Minibinder mutations against a Flavobacteriaceae sensor of an ECF-type sigma factor

Target sequence, possibly a single domain of the protein: MKTKTPYLLLLLAGVLISNTVWSQEEKSRFEELKAWKLSYIIENTEMNSKELEAYKCIFEDYENAYHNEIWTKVRQMRKALRKSMDTLDTASASAYISKLDAFEIKGLEMKHERNERLLKKISPKKVLNILYQEKRFDQELLNRIKNKSKKRK

Starting binder, 63 residues: MTEAEKLLKEAKEDLLLIDMMAGGPPDYDDDDDDVSPEAVRAFVDAAIRLADEYQEKLNSSFF

In silico complex, binder last:
């Protein structure tokens, strides 16, 4: 009854091809990445049912907020910068630098707040392991991407 | 979909996933649908390069 893959193909088949296709494809990739990460963390950490319920909530809140408030806006800004770099005047360049710095600071503040929420519900030792497993998830996913790309060559 | 179009789409998706993890988007124009062998190779190479760069960052950071 459970399907493991091809999750990507199912999502693509269900999406109408329209003038918003790129935005829906991006949203699908984000949700897929989020689901993979959550599953990885749950499988590689030991949390009781109350800790797990708290983690899922904090995880969802943080990942959605970071994606919507930081990642999407920085991505849009970098795309605009790529198009205007050759003609950018000093004032505009200074504004871009200030905005990028502000997003970076806000991202760190959001991560700090997320960790504080975790510590209210989960022991510090378990929170350290969660942080470690989040790093391990990134490493494993990067390894899979590199291996897949090498086989395409 | 041709094999070249499939490879290009997969490379762009990989770049998008790395961007979501690393928080620093590449300078590549992912709206470009050029399926020439050179364009496809460029996106594949970019995905590998960014994955290597982010992995190096992860390896050099503490826990």
């Amino acid at each position: 009854m459970k399907t493991k893959t091809p999750y990507l193909l199912l999502l693509l088949a269900g999406v109408l091809i329209s003038n918003t296709v790129w935005s829906q494809e991006e949203k699908s990739r984000f949700e897929e990445l989020k689901a993979w990460k959550l599953s990885y963390i749950i499988e590689n950490t030991e949390m009781n049912s109350k800790e797990l319920e708290a983690y899922k909530c904090i995880f969802e809140d943080y990942e959605n907020a970071y994606h919507n408030e930081i990642w999407t806006k920085v991505r849009q800004m970098r795309k605009a910068l790529r198009k205007s770099m050759d003609t950018l005047d000093t004032a505009s360049a200074s504004a871009y630098i200030s905005k990028l710095d502000a997003f970076e600071i806000k991202g760190l503040e959001m991560k700090h707040e997320r960790n504080e929420r975790l510590l209210k519900k989960i022991s510090p030792k378990k929170v350290l392991n969660i942080l470690y497993q989040e790093k391990r998830f990134d490493q494993e996913l990067l390894n899979r991407i590199k291996n897949k790309s090498k086989k395409r060559k | 979909m041709t094999e070249a179009e499939k490879l290009l789409k997969e490379a762009k998706e990989d770049l998008l996933l790395i961007d979501m993890m690393a928080g620093g988007p590449p300078d590549y124009d992912d709206d470009d649908d050029d399926v020439s062998p050179e364009a496809v190779r460029a996106f594949v190479d970019a995905a590998i390069r960014l994955a290597d760069e982010y992995q190096e960052k992860l390896n050099s950071s503490f826990f």

The site is largely helical and rich in basic residues. The binder's first helix lies against target Phe30, Leu33, Trp71, Leu142 and Ile145, its second follows the target from Lys135 to Lys153, and the acidic loop between them approaches target Arg75 and Arg78. All structures and binding effects here are computed estimates that have not been tested experimentally.

Step 1 makes Val44Ser/Ala51Lys in the second helix, and predicted affinity decreases. Val44 originally packs against target Lys153 and Ala51 against Lys146, but the mutant has no reliable placement. A lysine facing Lys146 may be repelled, though the loss of valine could also matter. The starting binder remains the working design.

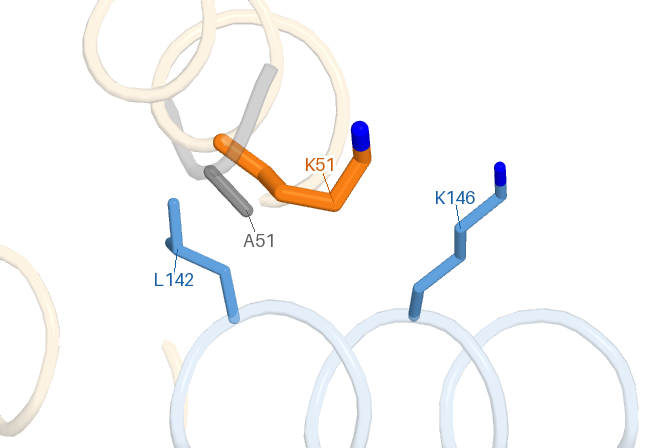
Ala51Lys near target Leu142 and Lys146, with the old side chain gray, the new one orange and target residues blue. These views use one predicted model apiece and draw its polar contacts as dashes; some don't hold up in repeat predictions, and the text doesn't count them.

In step 2, Ala47Val in the second helix gives a better predicted binder and is carried forward. Alanine only grazes target Ser149, and valine makes no consistent target contact. Some contacts elsewhere disappear, so the interface does not explain the gain.

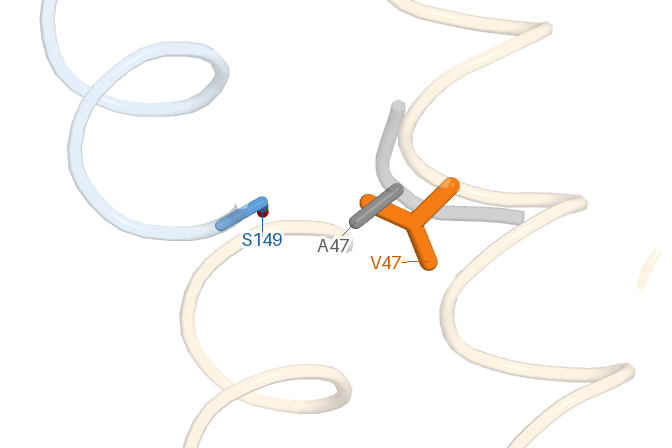
Ala47Val beside target Ser149.

Step 3 tries Asp52Leu in the same helix, and the modelled interface deteriorates sharply. Both side chains pack against target Lys146, but only aspartate forms a salt bridge. The charge pairing is probably what this position contributes, and the working design keeps it.

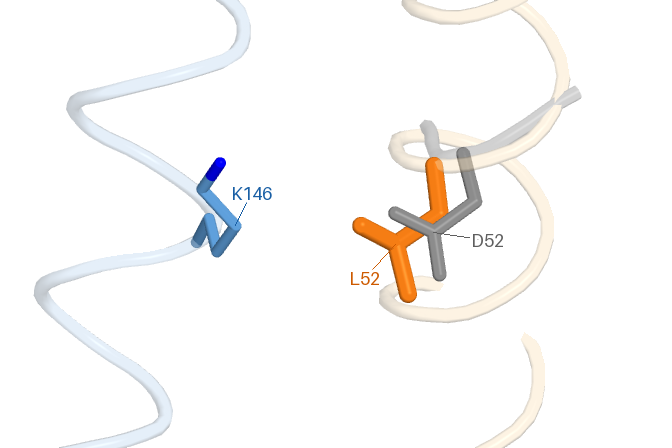
Asp52Leu beside target Lys146.

Met20Phe/Gln55Val, step 4, is expected to hurt badly and is dropped. Met20, in the first helix, nestles among target Arg29, Phe30, Leu33 and Trp71, while Gln55, in the second, hydrogen-bonds to Asn143 and Lys146. The mutant cannot be docked with confidence. A rigid ring may fit poorly and valine cannot make those bonds, but the two effects are not separated.

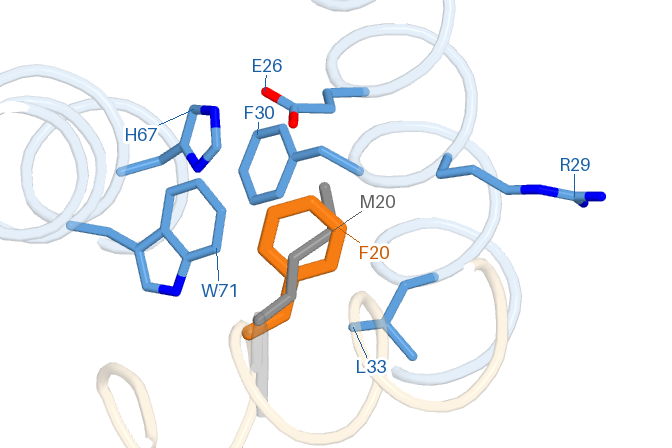
Met20Phe among target Glu26, Arg29, Phe30, Leu33, His67 and Trp71.

With Met20Gly alone in step 5, predicted affinity decreases steeply, so methionine stays. No dependable binding arrangement emerges. Glycine removes the side chain that fills the pocket by target Phe30 and Trp71, and it may also loosen the helix.

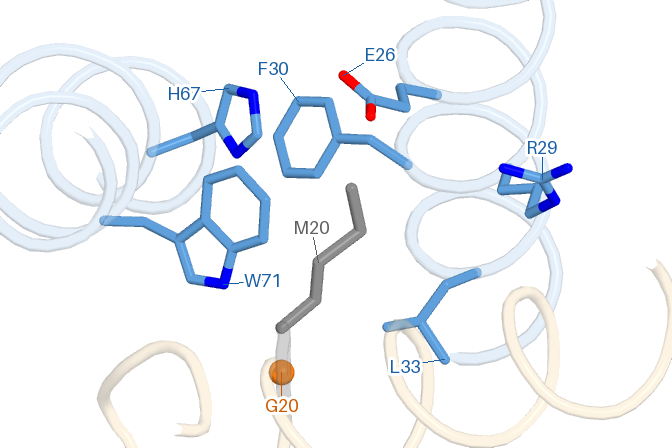
Met20Gly among target Glu26, Arg29, Phe30, Leu33, His67 and Trp71.

Step 6, Glu13Lys/Phe62Ala, yields a poorer predicted binder and is not kept. Position 13 in the first helix still packs against target Arg29, but their salt bridge becomes a meeting of positive charges. In the binder's tail, Phe62 merely brushes target Lys135 and alanine has no lasting contact. Charge reversal is the likelier cause, though it is not tested alone.

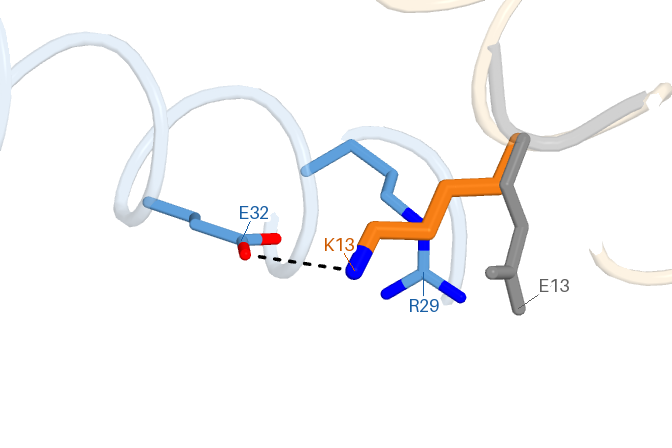
Glu13Lys near target Arg29 and Glu32.

Phe63Gly follows in step 7, and the modelled interface deteriorates. The terminal ring no longer rests on target Tyr132, and binder Leu58 loses its hold on target Lys135, despite new loop contacts with Arg78. Phe63 appears to secure this end of the binder and is retained.

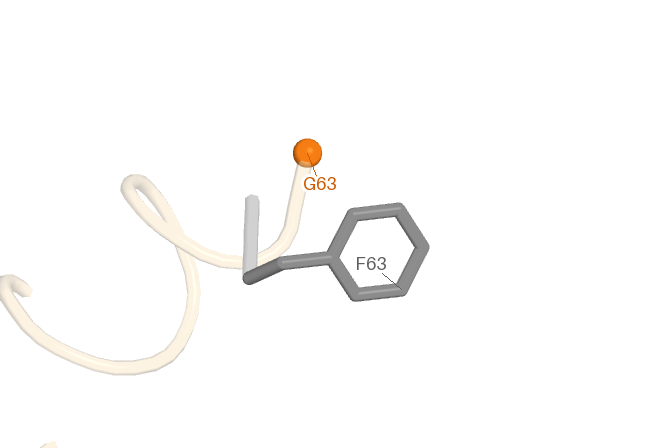
Phe63Gly, with the old binder laid onto the new pose and no target residue near enough to draw.

Step 8 places Tyr28Arg in the connecting loop, with essentially no change in predicted affinity. A marginal contact with target Arg82 becomes a backbone hydrogen bond, while binder Asp19 and Asp29 lose salt bridges to target Arg75 and Arg82. Gains and losses may cancel, and the working design is unchanged.

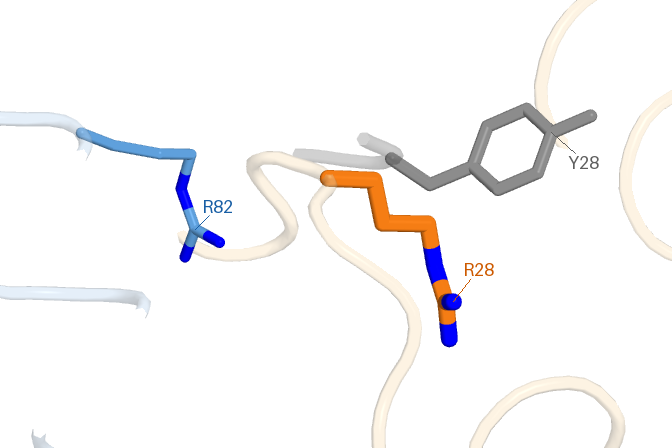
Tyr28Arg beside target Arg82.

Met20Lys, in step 9, makes a much poorer predicted binder and is discarded. Methionine's packing gives way to an uncertain placement. Lysine is similarly long and flexible, but would bring a charge into a largely nonpolar pocket beside target Arg29. The variants at this position suggest a need for an uncharged, adaptable side chain that fills the space.

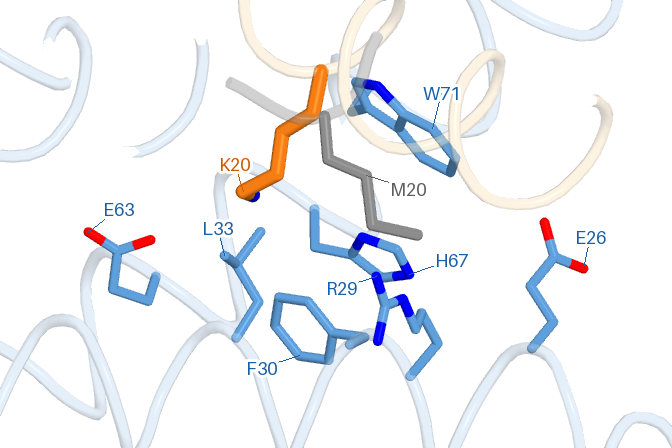
Met20Lys among target Glu26, Arg29, Phe30, Leu33, Glu63, His67 and Trp71.

Step 10 combines Pro26Ile/Gln55Met, and the modelled interface improves. In the loop, where proline has no regular partner, isoleucine packs against target Arg78, Leu81 and Arg82. Methionine trades glutamine's hydrogen bonds to target Asn143 and Lys146 for packing on Gln139 and Leu142. Either added nonpolar contact could be responsible, and both mutations join the working design.

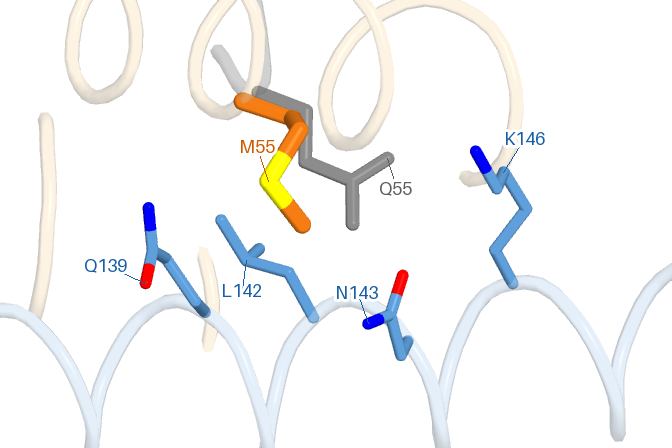
Gln55Met near target Gln139, Leu142, Asn143 and Lys146.

Leu7Glu/Asn59Phe, step 11, is expected to hurt and is left out. Leu7 in the first helix packs against target Arg152, but glutamate does not engage it despite its opposite charge, and binder Asp14 loses its salt bridge to that arginine. In the second helix, phenylalanine replaces a hydrogen bond to target Gln139 with packing. Either change could account for the decline.

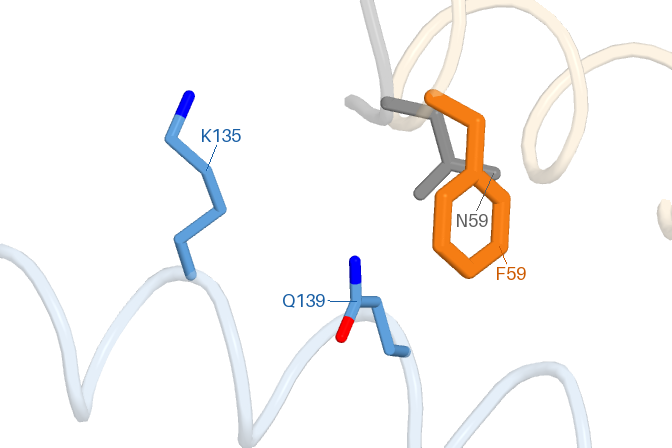
Asn59Phe near target Lys135 and Gln139.

In step 12, Leu58Lys in the second helix causes a large decrease in predicted affinity and is rejected. Lysine keeps the backbone hydrogen bond to target Lys135 and gains a salt bridge to Asp138, but loses leucine's packing on Lys135 and Gln139. Binder Tyr54 also lets go of target Asp138. The new charge pair seems a poor exchange for this fit.

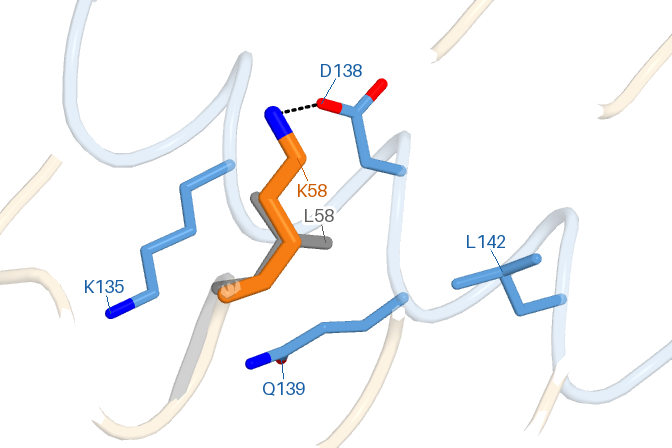
Leu58Lys among target Lys135, Asp138, Gln139 and Leu142.

Step 13, Ile26His/Tyr54His, leaves predicted affinity about level and is not adopted. Position 26 loses its packing on target Arg78, Leu81 and Arg82. Position 54 in the second helix keeps target Leu142 but loses Asp138. New contacts, including binder Ile18 on target Leu142, may compensate.

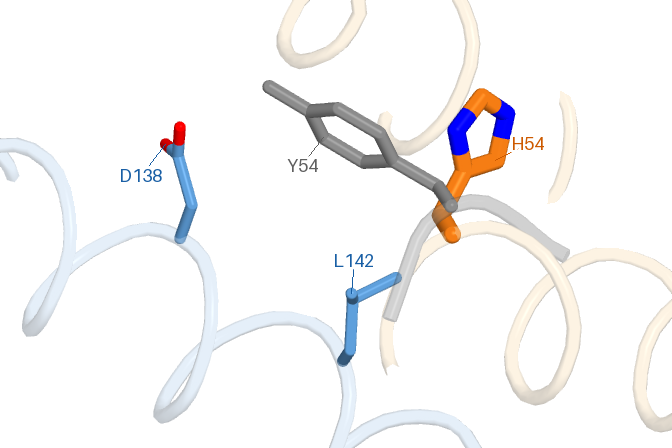
Tyr54His near target Asp138 and Leu142.

Asp30Pro/Phe43Tyr is step 14, and predicted affinity increases, so the pair enters the working design. Loop residue 30 gives up a salt bridge to target Arg75 and only skims Arg75 and Arg82, while binder Asp27 gains a salt bridge to Arg82. Neither ring at position 43 in the second helix steadily touches the target. Proline may favorably restrain the loop, but the contacts do not establish which mutation helps.

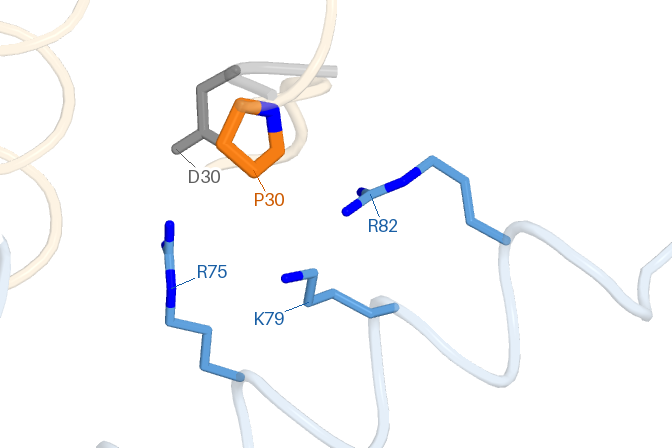
Asp30Pro near target Arg75, Lys79 and Arg82.

Step 15 introduces Tyr28Phe/Phe63Gln, a poorer predicted binder that is set aside. Position 28 loses the backbone hydrogen bond it now makes to target Arg82. Glutamine loses Phe63's packing on target Leu128 and Tyr132 and its backbone bond to Lys135. Binder Leu58 again releases target Lys135, as with Phe63Gly, which points toward the terminal ring without excluding position 28.

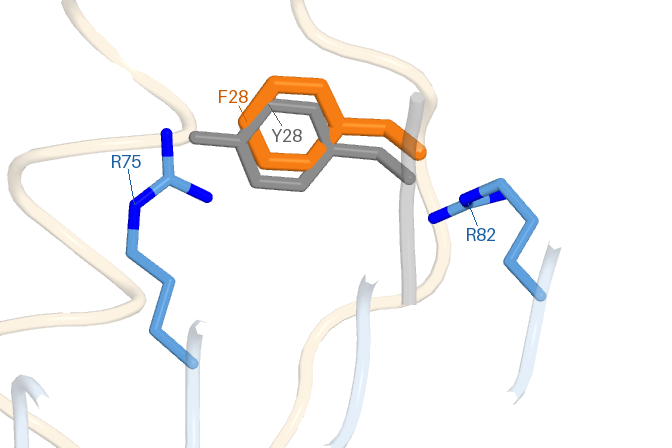
Tyr28Phe near target Arg75 and Arg82.

The modelled interface deteriorates greatly with Leu16Asn/Leu58Lys in step 16, and neither is kept. Leu16 in the first helix normally packs against target Glu26, Arg29 and Trp71, and Leu58 against Lys135, Asp138 and Gln139, but the mutant's position is unresolved. Leu58Lys is already costly alone, so the effect of the polar asparagine is unknown.

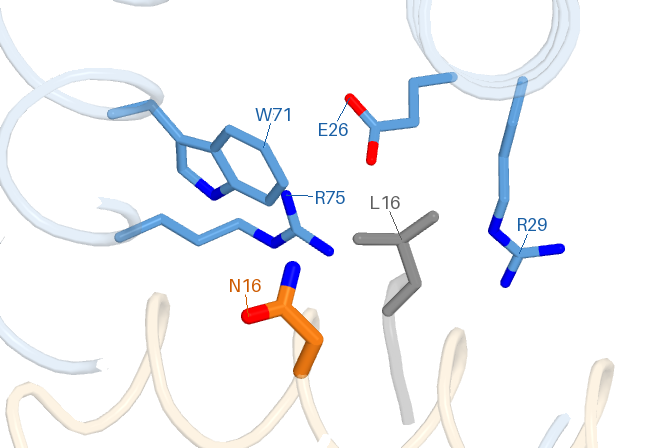
Leu16Asn among target Glu26, Arg29, Trp71 and Arg75.

Step 17, Ala22Leu in the first helix, is expected to hurt, so alanine remains. Leucine reaches target Asp138 and Leu142, which alanine does not, but binder Met20 and Met21 both lose contact with target Leu33. The added bulk may push these neighbors out of place.

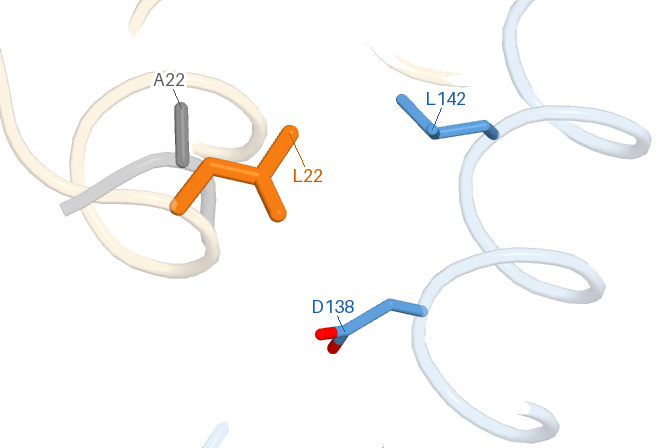
Ala22Leu near target Asp138 and Leu142.

In step 18, Met21Glu/Gly23Ser produces a far poorer predicted binder and is not retained. Met21 in the first helix packs against target Leu33, Asp138, Leu141 and Leu142. Glutamate gains a salt bridge to Lys37 and packing on Phe137, but loses both Leu33 and Leu142 and sits near the like-charged Asp138. In the loop, serine loses glycine's faint contact with target Tyr66. Charge in a nonpolar patch is a plausible cause, though serine may contribute.

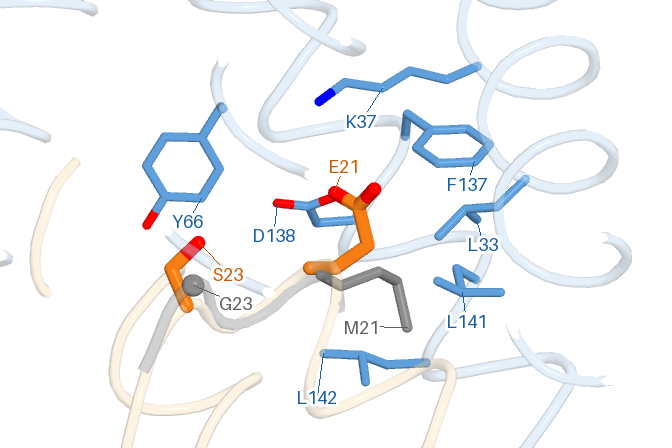
Met21Glu/Gly23Ser near target Leu33, Lys37, Tyr66, Phe137, Asp138, Leu141 and Leu142.

The best design overall comes from step 14 and carries Pro26Ile/Asp30Pro/Phe43Tyr/Ala47Val/Gln55Met. It is a far better predicted binder than the start, with a confidently modelled interface.

Final sequence: MTEAEKLLKEAKEDLLLIDMMAGGPIDYDPDDDDVSPEAVRAYVDAVIRLADEYMEKLNSSFF

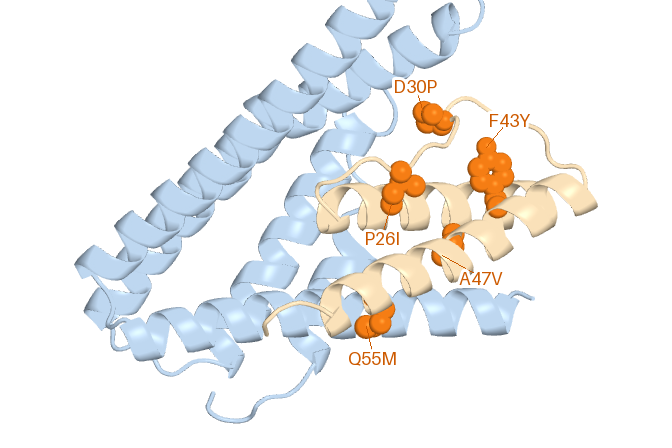
The final complex, with the target pale blue, the binder pale orange and side chains that differ from the start as orange spheres.

For this target, the predictions favor a nonpolar center with acidic residues around it. The clearest preferences in the binder are methionine at 20 for the pocket by target Phe30 and Trp71, leucine at 58 against Lys135 and Gln139, aspartate at 52 opposite Lys146, and phenylalanine at 63 on Tyr132. Paired mutations give more tentative support to binder Met21 and Met55 around target Leu142 and to binder Glu13 near target Arg29. Val47 and the Pro30/Tyr43 pair are favored despite little direct contact, while position 28 tolerates arginine.

The predictions argue against removing the side chains at binder positions 20 and 63, adding bulk at 22, or taking the charge from 52. They also disfavor charged replacements for well-packed nonpolar residues, even when a new salt bridge forms.